Side-Chain Changes in a Nanobody Against a Plasmid Stabilization System Protein

The target is a plasmid stabilization system protein from Gammaproteobacteria.

Target sequence: MRFEYSFAFRDQLHDRFYYLARHIGQIATQELLDSFIAGFEGRVNGHPESTPLCIEAADLGFTTYHDYVDPKLQLRAIYRFSESEGIVYPLLFLSTKQSIRQALIQYCLRQ

Starting nanobody, numbered sequentially along the chain: QVQLQESGGGLVQPGGSLRLSCAASGTISNILFSGWYRQAPGKERELVASIIFDDFILYAESVEGRFTISRDNVKNTLYLQMNSLKPEDTAMYYCRDRRTGSWGQGTQVTVSS

Co-folded model of the target and the binder:
Amino acid sequence: MRFEYSFAFRDQLHDRFYYLARHIGQIATQELLDSFIAGFEGRVNGHPESTPLCIEAADLGFTTYHDYVDPKLQLRAIYRFSESEGIVYPLLFLSTKQSIRQALIQYCLRQ
Amino acid sequence: QVQLQESGGGLVQPGGSLRLSCAASGTISNILFSGWYRQAPGKERELVASIIFDDFILYAESVEGRFTISRDNVKNTLYLQMNSLKPEDTAMYYCRDRRTGSWGQGTQVTVSS
Repeated sequence: MRFEYSFAFRDQLHDRFYYLARHIGQIATQELLDSFIAGFEGRVNGHPESTPLCIEAADLGFTTYHDYVDPKLQLRAIYRFSESEGIVYPLLFLSTKQSIRQALIQYCLRQ
Repeated sequence: QVQLQESGGGLVQPGGSLRLSCAASGTISNILFSGWYRQAPGKERELVASIIFDDFILYAESVEGRFTISRDNVKNTLYLQMNSLKPEDTAMYYCRDRRTGSWGQGTQVTVSS
């Protein structure tokens, strides 16, 4: 299964890297973010629709977006799946403390 | 399962170049390289170059502009091109895959006159 990460996702992950590196150092930060991406891709690979639908996205008219959460890391990925292409599109990378609705609105305005 | 093997180290004079390779093998369809690390004797291991996506690349300040990380998805190989090498770059160099979690044997880089 192929994964195509949005620019917004990459920017958000990049911002998270710099934030975390100031607190726990670069090596621990790299390990943490690698662990999240590996867990996310492992969960979604072969089973892209096994995670809950994103309610906040559905409220905005995007009824096929999914919400993956790593509860240990308190990080999340909002993604969609294109069955016809066989591609998962991770759209947003957020902490569980961030508003999904506000992040989705900003993502849509940048399109 | 993924296994990683570093190679390409050696002895080089200051100002020289080396290209390190990290080959991934085993049953893989979605390898996740984390990047290159190094450790000099008596020092802490440090991140040299980070890669998560093809275009999310970070370099340690001490190597920026001299080292270039790249990946060959066909060969499942991660590279580190090291130019303008300095004695301070002398270290054991490692790559890492998050799935194995283990550090390999590494490849020694020695920069001296």

The structures and binding outcomes described here are all expectations from a structure prediction model, not measurements, and may not reflect real binding.

The first mutant combined phenylalanine 33 to serine, in the first binding loop (CDR1), with leucine 58 to valine, at the end of the second (CDR2). Phe33 had no steady contact with the target, while Leu58 lay against the target's Phe17. Phenylalanine 33 to serine with leucine 58 to valine, predicted call: better. Both changes were carried forward. The binder shifted on the target. Ser33 now touched the target's Gln30 and hydrogen-bonded to Asp34 through both backbone and side chain, and Val58 touched Phe17 and Gln26. A small polar residue probably suited the spot beside Asp34, though the two changes were not separated.

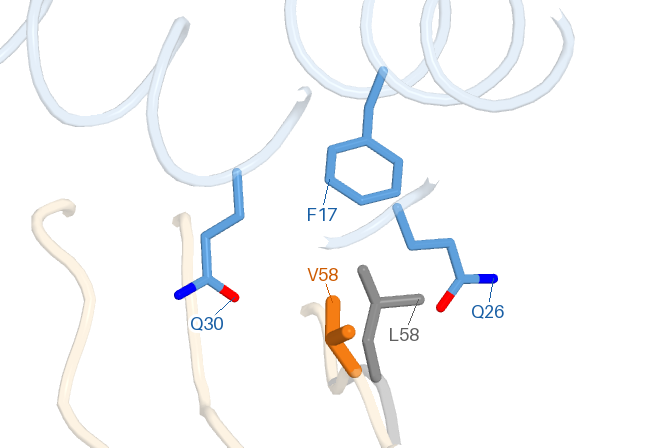
Close-up of leucine 58 to valine near the target's Phe17, Gln26 and Gln30, with the old side chain gray, the new one orange and the target blue. Only one of the repeated predictions is pictured each time, with dashes for its possible hydrogen bonds; the text follows the consensus of the predictions, so the two can differ.

The next mutant carried isoleucine 31 to leucine in CDR1, and phenylalanine 53 to leucine, phenylalanine 56 to arginine and valine 58 to histidine in CDR2. In the working design all four old residues made apolar contacts: Ile31 with the target's Tyr5, Leu13 and Ile37; Phe53 with Leu13, His14, Phe17 and Leu33; Phe56 with His14, Phe17 and Tyr18; Val58 with Phe17 and Gln26. The four-change variant's predicted affinity for the target decreased sharply, and the working design stood. The model settled on no reliable bound arrangement, so new contacts could not be read. Arginine's charge probably suited the surface around Phe17 poorly, but the other changes may share the blame.

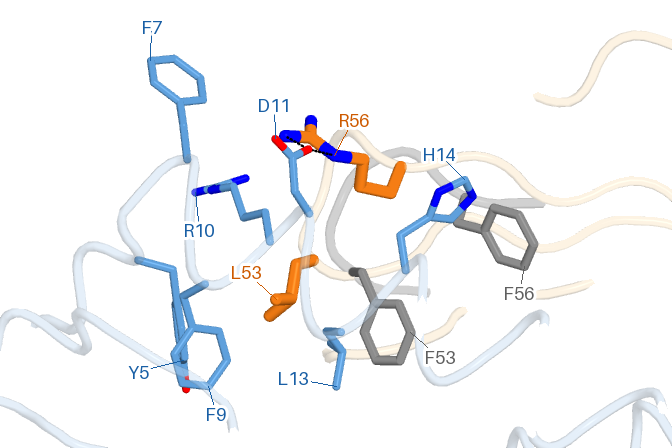
Close-up of phenylalanine 53 to leucine and phenylalanine 56 to arginine, with the target's Tyr5, Phe7, Phe9, Arg10, Asp11, Leu13 and His14.

Leucine 32 to tyrosine in CDR1, phenylalanine 53 to leucine in CDR2 and glycine 101 to aspartate in CDR3 were then tried together. Leu32 had touched the target's Asp34, Ile37 and Ala38; Phe53 had its four contacts; Gly101 had none that lasted. Within the binding region, this combination was predicted to disfavor binding to the target, and it was dropped. Tyr32 reached the target's Glu41 while keeping Ile37 and Ala38. Leu53 touched Tyr5 and Leu13, and its backbone hydrogen-bonded to Arg10. The binder shifted, however, and Asp54 lost its salt bridge with the target's Arg10. That lost charge pairing may have contributed.

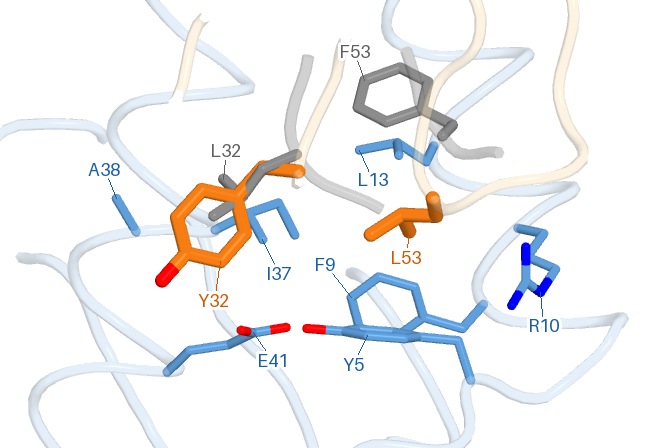
Close-up of leucine 32 to tyrosine and phenylalanine 53 to leucine, with the target's Tyr5, Phe9, Arg10, Leu13, Ile37, Ala38 and Glu41.

Two neighbors in CDR2 changed next: valine 58 to serine and tyrosine 59 to asparagine. Val58 lay against the target's Phe17 and Gln26, and Tyr59 only grazed Gln26. Applied to the working design, the pair was predicted to disfavor binding strongly, and neither was kept. No dependable bound arrangement emerged. Serine is smaller and more polar than valine, so it probably gave Phe17 a poorer partner.

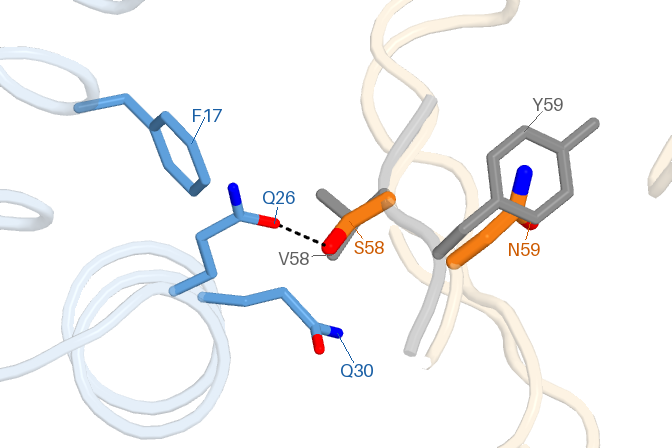
Close-up of valine 58 to serine and tyrosine 59 to asparagine, with the target's Phe17, Gln26 and Gln30.

Another CDR2 mutant carried serine 50 to asparagine, isoleucine 52 to arginine, phenylalanine 53 to tyrosine and aspartate 54 to glutamine. Ser50 hydrogen-bonded to the target's Gln30, Ile52 lightly met Gln30 and Asp34, Phe53 sat among Leu13, His14, Phe17 and Leu33, and Asp54 formed a salt bridge with Arg10. The binder bearing these changes was predicted to stick to the target far worse than the working design, which was retained. Again the placement was too uncertain to read. Glutamine has no charge to pair with Arg10, a likely but unisolated part of the loss.

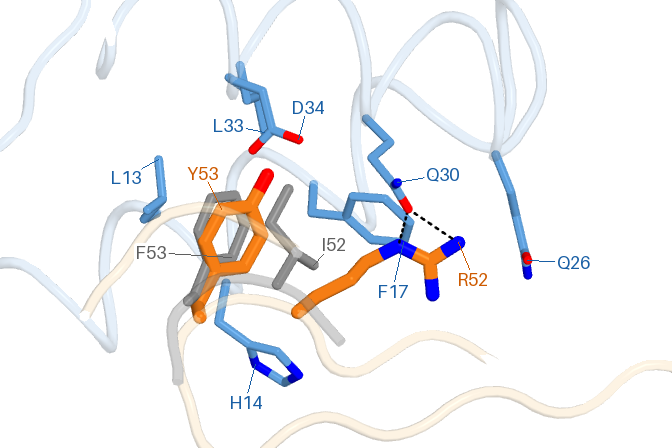
Close-up of phenylalanine 53 to tyrosine and isoleucine 52 to arginine, with the target's Leu13, His14, Phe17, Gln26, Gln30, Leu33 and Asp34.

Phenylalanine 56 to proline was paired with tyrosine 59 to histidine, both in CDR2. Phe56 had touched the target's His14, Phe17 and Tyr18, and Tyr59 had brushed Gln26. Entry type: variant. Change: phenylalanine 56 to proline, tyrosine 59 to histidine. Predicted verdict: destabilizing for binding. The working design was unchanged. The binder shifted, Pro56 held no steady contact, and His59 met Phe17 and Gln26. Proline's smaller side chain probably could not replace phenylalanine's broad apolar surface.

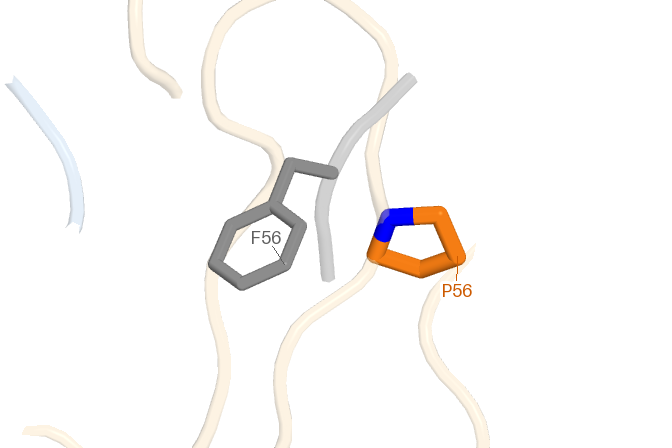
Close-up of phenylalanine 56 to proline, with no target residue near enough to be drawn.

The following mutant carried isoleucine 31 to leucine and serine 33 to threonine in CDR1, with aspartate 55 to glycine and valine 58 to leucine in CDR2. Ile31 touched the target's Tyr5, Leu13 and Ile37; Ser33 touched Gln30 and hydrogen-bonded to Asp34; Asp55 skimmed His14; Val58 met Phe17 and Gln26. Predicted call for all four together: far worse. None was carried forward. With no trustworthy bound arrangement, the contacts could not explain which change did the harm.

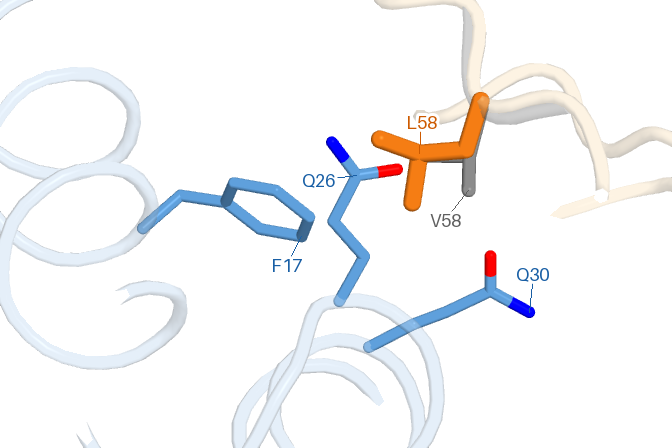
Close-up of valine 58 to leucine, with the target's Phe17, Gln26 and Gln30.

Three CDR2 changes came next: isoleucine 52 to phenylalanine, phenylalanine 56 to isoleucine and isoleucine 57 to leucine. Ile52 had only light contact with the target's Gln30 and Asp34, Phe56 touched His14, Phe17 and Tyr18, and Ile57 touched nothing steadily. The triple variant's predicted affinity for the target increased greatly, and all three changes joined the working design. Phe52 now met Leu13, Gln30, Leu33 and Asp34. Ile56 kept His14 and Phe17, while Leu57 barely met Gln26. Phenylalanine's larger apolar surface at 52 probably helped, though the changes were not tested singly.

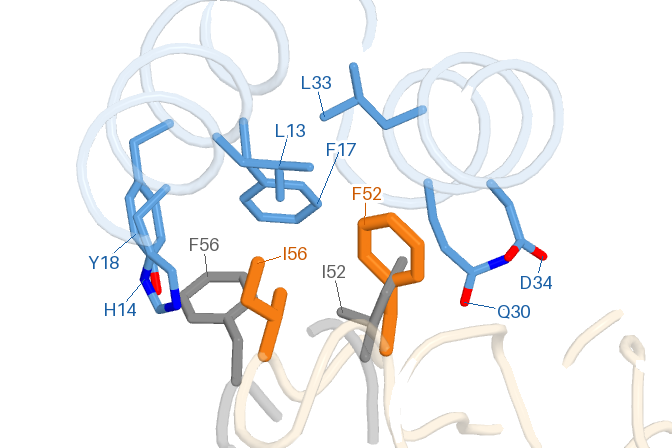
Close-up of phenylalanine 56 to isoleucine and isoleucine 52 to phenylalanine, with the target's Leu13, His14, Phe17, Tyr18, Gln30, Leu33 and Asp34.

Isoleucine 31 to methionine in CDR1 was joined by arginine 98 to asparagine in CDR3. Ile31 now touched the target's Tyr5, and Arg98 formed salt bridges with Glu31 and Asp34. Within the binding region, the pair was predicted to disfavor binding to the target, and the working design stayed. Met31 lost steady contact, and Asn98 only grazed Gln30 and Asp34. Weaker contact at both places fits the result, but does not show which mattered.

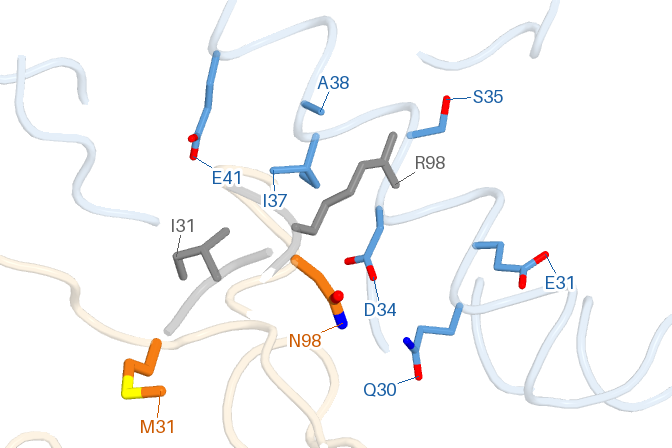
Close-up of arginine 98 to asparagine and isoleucine 31 to methionine, with the target's Gln30, Glu31, Asp34, Ser35, Ile37, Ala38 and Glu41.

Serine 33 to tyrosine in CDR1 was tried with phenylalanine 53 to tryptophan and aspartate 55 to valine in CDR2. Ser33 hydrogen-bonded to the target's Asp34, Phe53 touched Tyr5, Phe9, Arg10 and Leu13, and Asp55 hydrogen-bonded to His14. Applied to the working design, the trio was predicted to disfavor binding strongly, and it was rejected. Tyr33 kept contact with Asp34 but not the hydrogen bonds. Trp53 added Ile37 and a backbone hydrogen bond to His14, and Val55 still touched His14. Tyrosine's bulk at 33 may have disturbed its surroundings, since the binder's Leu32 lost Ile37 and Ala38.

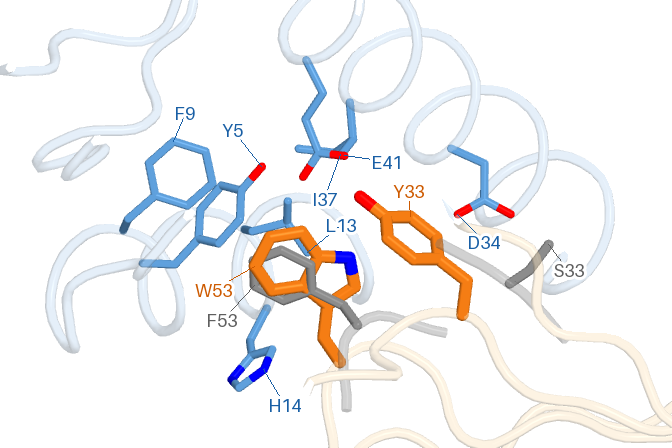
Close-up of phenylalanine 53 to tryptophan and serine 33 to tyrosine, with the target's Tyr5, Phe9, Leu13, His14, Asp34, Ile37 and Glu41.

Aspartate 54 to glutamate in CDR2 and arginine 98 to glutamate in CDR3 formed the next mutant. Asp54 paired with the target's Arg10, and Arg98 with Glu31 and Asp34. The binder bearing both changes was predicted to stick to the target about as well as the working design, so neither was adopted. Glu54 kept the salt bridge, as its matching charge would suggest. Glu98 stood near Asp34, a like charge; the contacts do not explain why this cost so little.

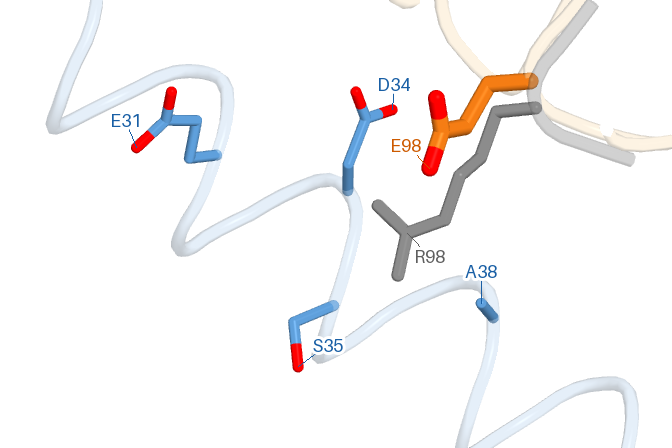
Close-up of arginine 98 to glutamate, with the target's Glu31, Asp34, Ser35 and Ala38.

Aspartate 55 to serine and isoleucine 56 to alanine, both in CDR2, were combined with arginine 98 to proline in CDR3. Asp55 hydrogen-bonded to the target's His14, Ile56 touched His14 and Phe17, and Arg98 paired with Glu31 and Asp34. Entry type: variant. Change: aspartate 55 to serine, isoleucine 56 to alanine, arginine 98 to proline. Predicted verdict: strongly destabilizing for binding. The working design was kept. Ser55 and Pro98 made only slight contact, and Ala56 kept Phe17 alone. Alanine's small side chain probably left less apolar contact at 56, but the loss cannot be assigned to it alone.

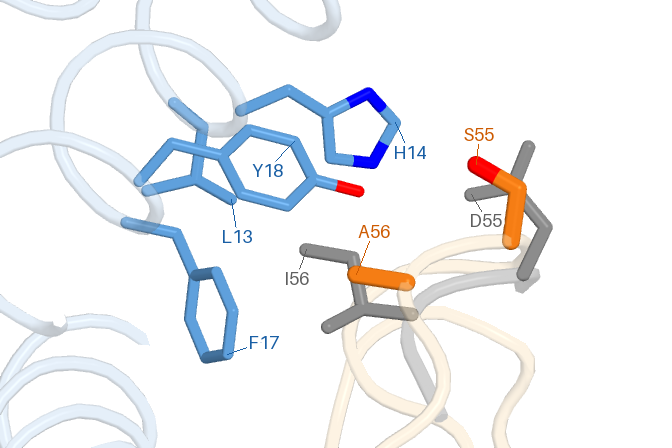
Close-up of isoleucine 56 to alanine and aspartate 55 to serine, with the target's Leu13, His14, Phe17 and Tyr18.

Isoleucine 31 to methionine returned, this time with aspartate 55 to leucine. Ile31 touched the target's Tyr5, and Asp55 hydrogen-bonded to His14. Isoleucine 31 to methionine with aspartate 55 to leucine, predicted call: far worse. Neither was kept. Met31 still met Tyr5, Leu55 had no steady contact, and Val58 lost Ile27 and Gln30. These modest losses do not fully explain so large a drop.

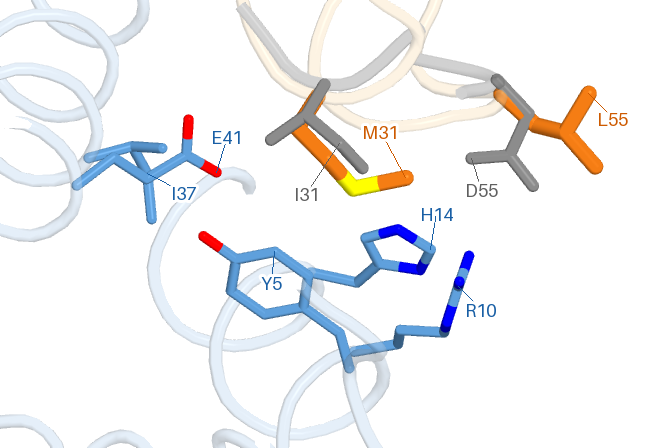
Close-up of isoleucine 31 to methionine and aspartate 55 to leucine, with the target's Tyr5, Arg10, His14, Ile37 and Glu41.

The next mutant carried isoleucine 28 to leucine, leucine 32 to tyrosine and serine 34 to valine in CDR1, with phenylalanine 53 to leucine in CDR2. Leu32 touched the target's Ile37 and Ala38, and Phe53 touched Tyr5, Phe9, Arg10 and Leu13; Ile28 and Ser34 had no steady contact. The four-change variant's predicted affinity for the target increased, and all four changes were carried forward. Tyr32 added contact and a hydrogen bond with Glu41, while Leu53 met Leu13 and His14. Leu28 and Val34 still touched nothing steadily. Other contacts were exchanged, including the loss of Asp55's hydrogen bond to His14, so no single cause stood out. The changes at 32 and 53 had fared worse earlier, in a different CDR2 setting and alongside aspartate 101.

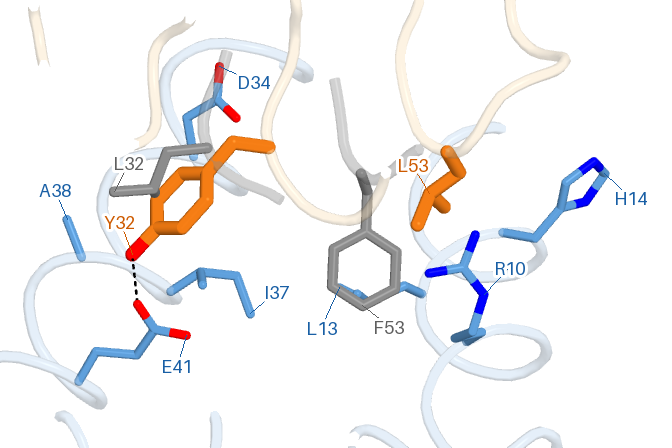
Close-up of phenylalanine 53 to leucine and leucine 32 to tyrosine, with the target's Arg10, Leu13, His14, Asp34, Ile37, Ala38 and Glu41.

Tyrosine 32 to glutamine in CDR1 was then combined with serine 50 to lysine, phenylalanine 52 to leucine and tyrosine 59 to asparagine in CDR2. Tyr32 touched the target's Ile37, Ala38 and Glu41, Ser50 hydrogen-bonded to Gln30, Phe52 met Phe17 and Leu33, and Tyr59 grazed Ile27. Within the binding region, this set was predicted to disfavor binding to the target strongly, and it was discarded. Gln32 kept Ile37 and Ala38 and hydrogen-bonded to Asp34's backbone. Lys50 and Leu52 both touched Gln30, and Asn59 touched nothing steadily. Leucine's smaller, non-aromatic side chain at 52 may have contributed by giving up Phe17 and Leu33.

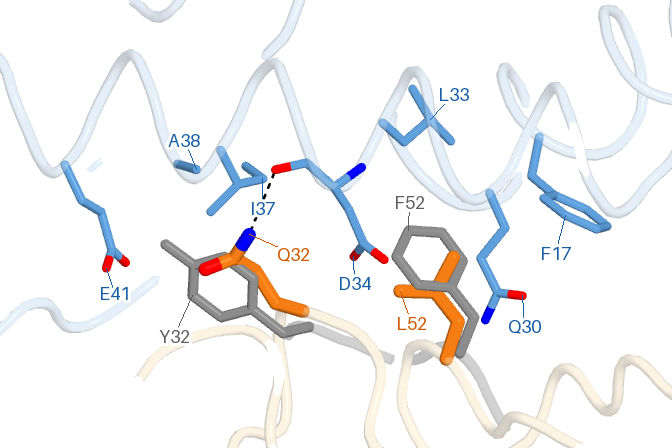
Close-up of tyrosine 32 to glutamine and phenylalanine 52 to leucine, with the target's Phe17, Gln30, Leu33, Asp34, Ile37, Ala38 and Glu41.

Another mutant joined tyrosine 32 to histidine with leucine 53 to alanine and aspartate 55 to lysine. Tyr32 had the contacts just described, Leu53 touched the target's Leu13 and His14, and Asp55 grazed His14. Applied to the working design, the trio was predicted to disfavor binding strongly, and the working design stood. The binder shifted: His32 lost steady contact, Ala53 moved to Ile37, and Lys55 formed a salt bridge with Glu41. Alanine's small size probably weakened the apolar contact at 53, and the new charge pair did not make up the overall loss.

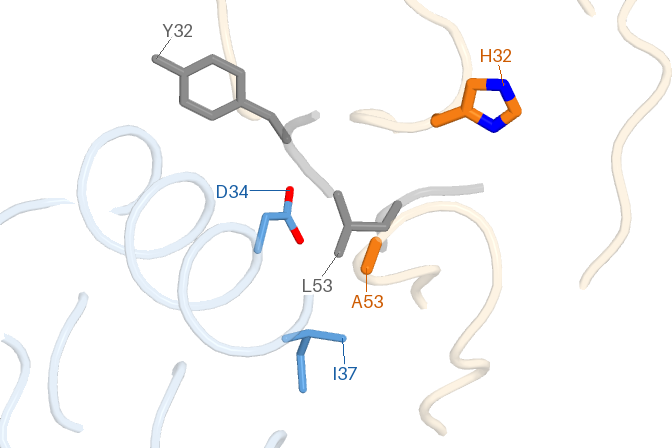
Close-up of tyrosine 32 to histidine and leucine 53 to alanine, with the target's Asp34 and Ile37.

Finally, tyrosine 32 to serine was paired with tyrosine 59 to valine. Tyr32 touched the target's Ile37, Ala38 and Glu41, with a hydrogen bond to Glu41, and Tyr59 only brushed Ile27. The binder bearing both changes was predicted to stick to the target about as well as the working design, so neither was adopted. Ser32 barely met Asp34 and Ile37, and Val59 had no steady contact. New contacts from Phe52 to Asp34, Val58 to Gln30 and Arg99 to Glu41 may have offset the loss.

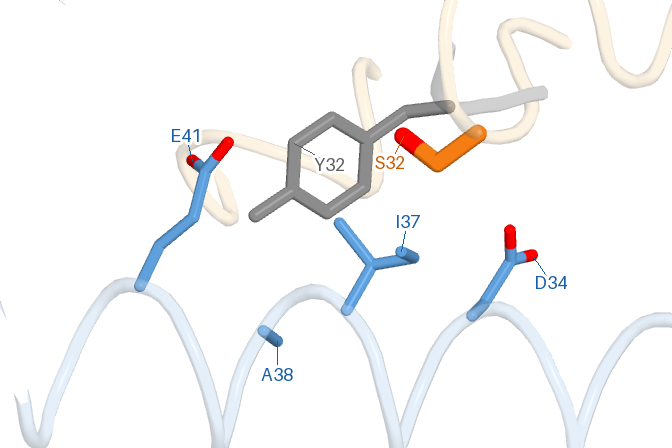
Close-up of tyrosine 32 to serine, with the target's Asp34, Ile37, Ala38 and Glu41.

The best design was therefore the one that gained leucine 28, tyrosine 32, valine 34 and leucine 53, on top of serine 33, phenylalanine 52, isoleucine 56, leucine 57 and valine 58. It was predicted to bind far better than the starting nanobody.

Final design: QVQLQESGGGLVQPGGSLRLSCAASGTLSNIYSVGWYRQAPGKERELVASIFLDDILVYAESVEGRFTISRDNVKNTLYLQMNSLKPEDTAMYYCRDRRTGSWGQGTQVTVSS

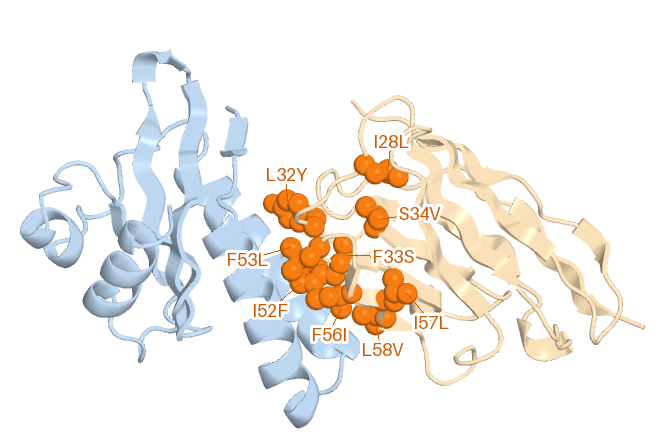
The whole final complex, with the target pale blue, the binder pale orange and the side chains that differ from the start shown as orange spheres.

For this target, the predictions favor an apolar CDR2 surface flanked by a few polar contacts. At binder position 52, phenylalanine is favored, facing the target's Phe17 and Leu33. Position 56 needs a sizeable apolar residue, such as isoleucine, near His14, Phe17 and Tyr18; arginine, proline and alanine all appeared in losing groups. Valine is favored at 58, where serine, histidine and a return to leucine did not succeed in their combinations. Position 53 depends on its setting: leucine failed in two earlier groups but belonged to the best design, next to Leu13 and His14.

Among the polar positions, a negative charge at 54 is favored opposite the target's Arg10, and glutamate kept that pairing. Small serines are favored at 33, beside Asp34 and Gln30, and at 50, beside Gln30; larger replacements occurred only in losing groups. Tyrosine at 32 is useful but perhaps not essential, since serine was tolerated alongside valine 59. Arginine at 98 is similarly uncertain, because glutamate was tolerated but asparagine and proline came with losses. Isoleucine at 31 and aspartate at 55 are best left alone, as every group that changed them fared worse. Most changes were tested together, so these are preferences to test one at a time, not settled rules.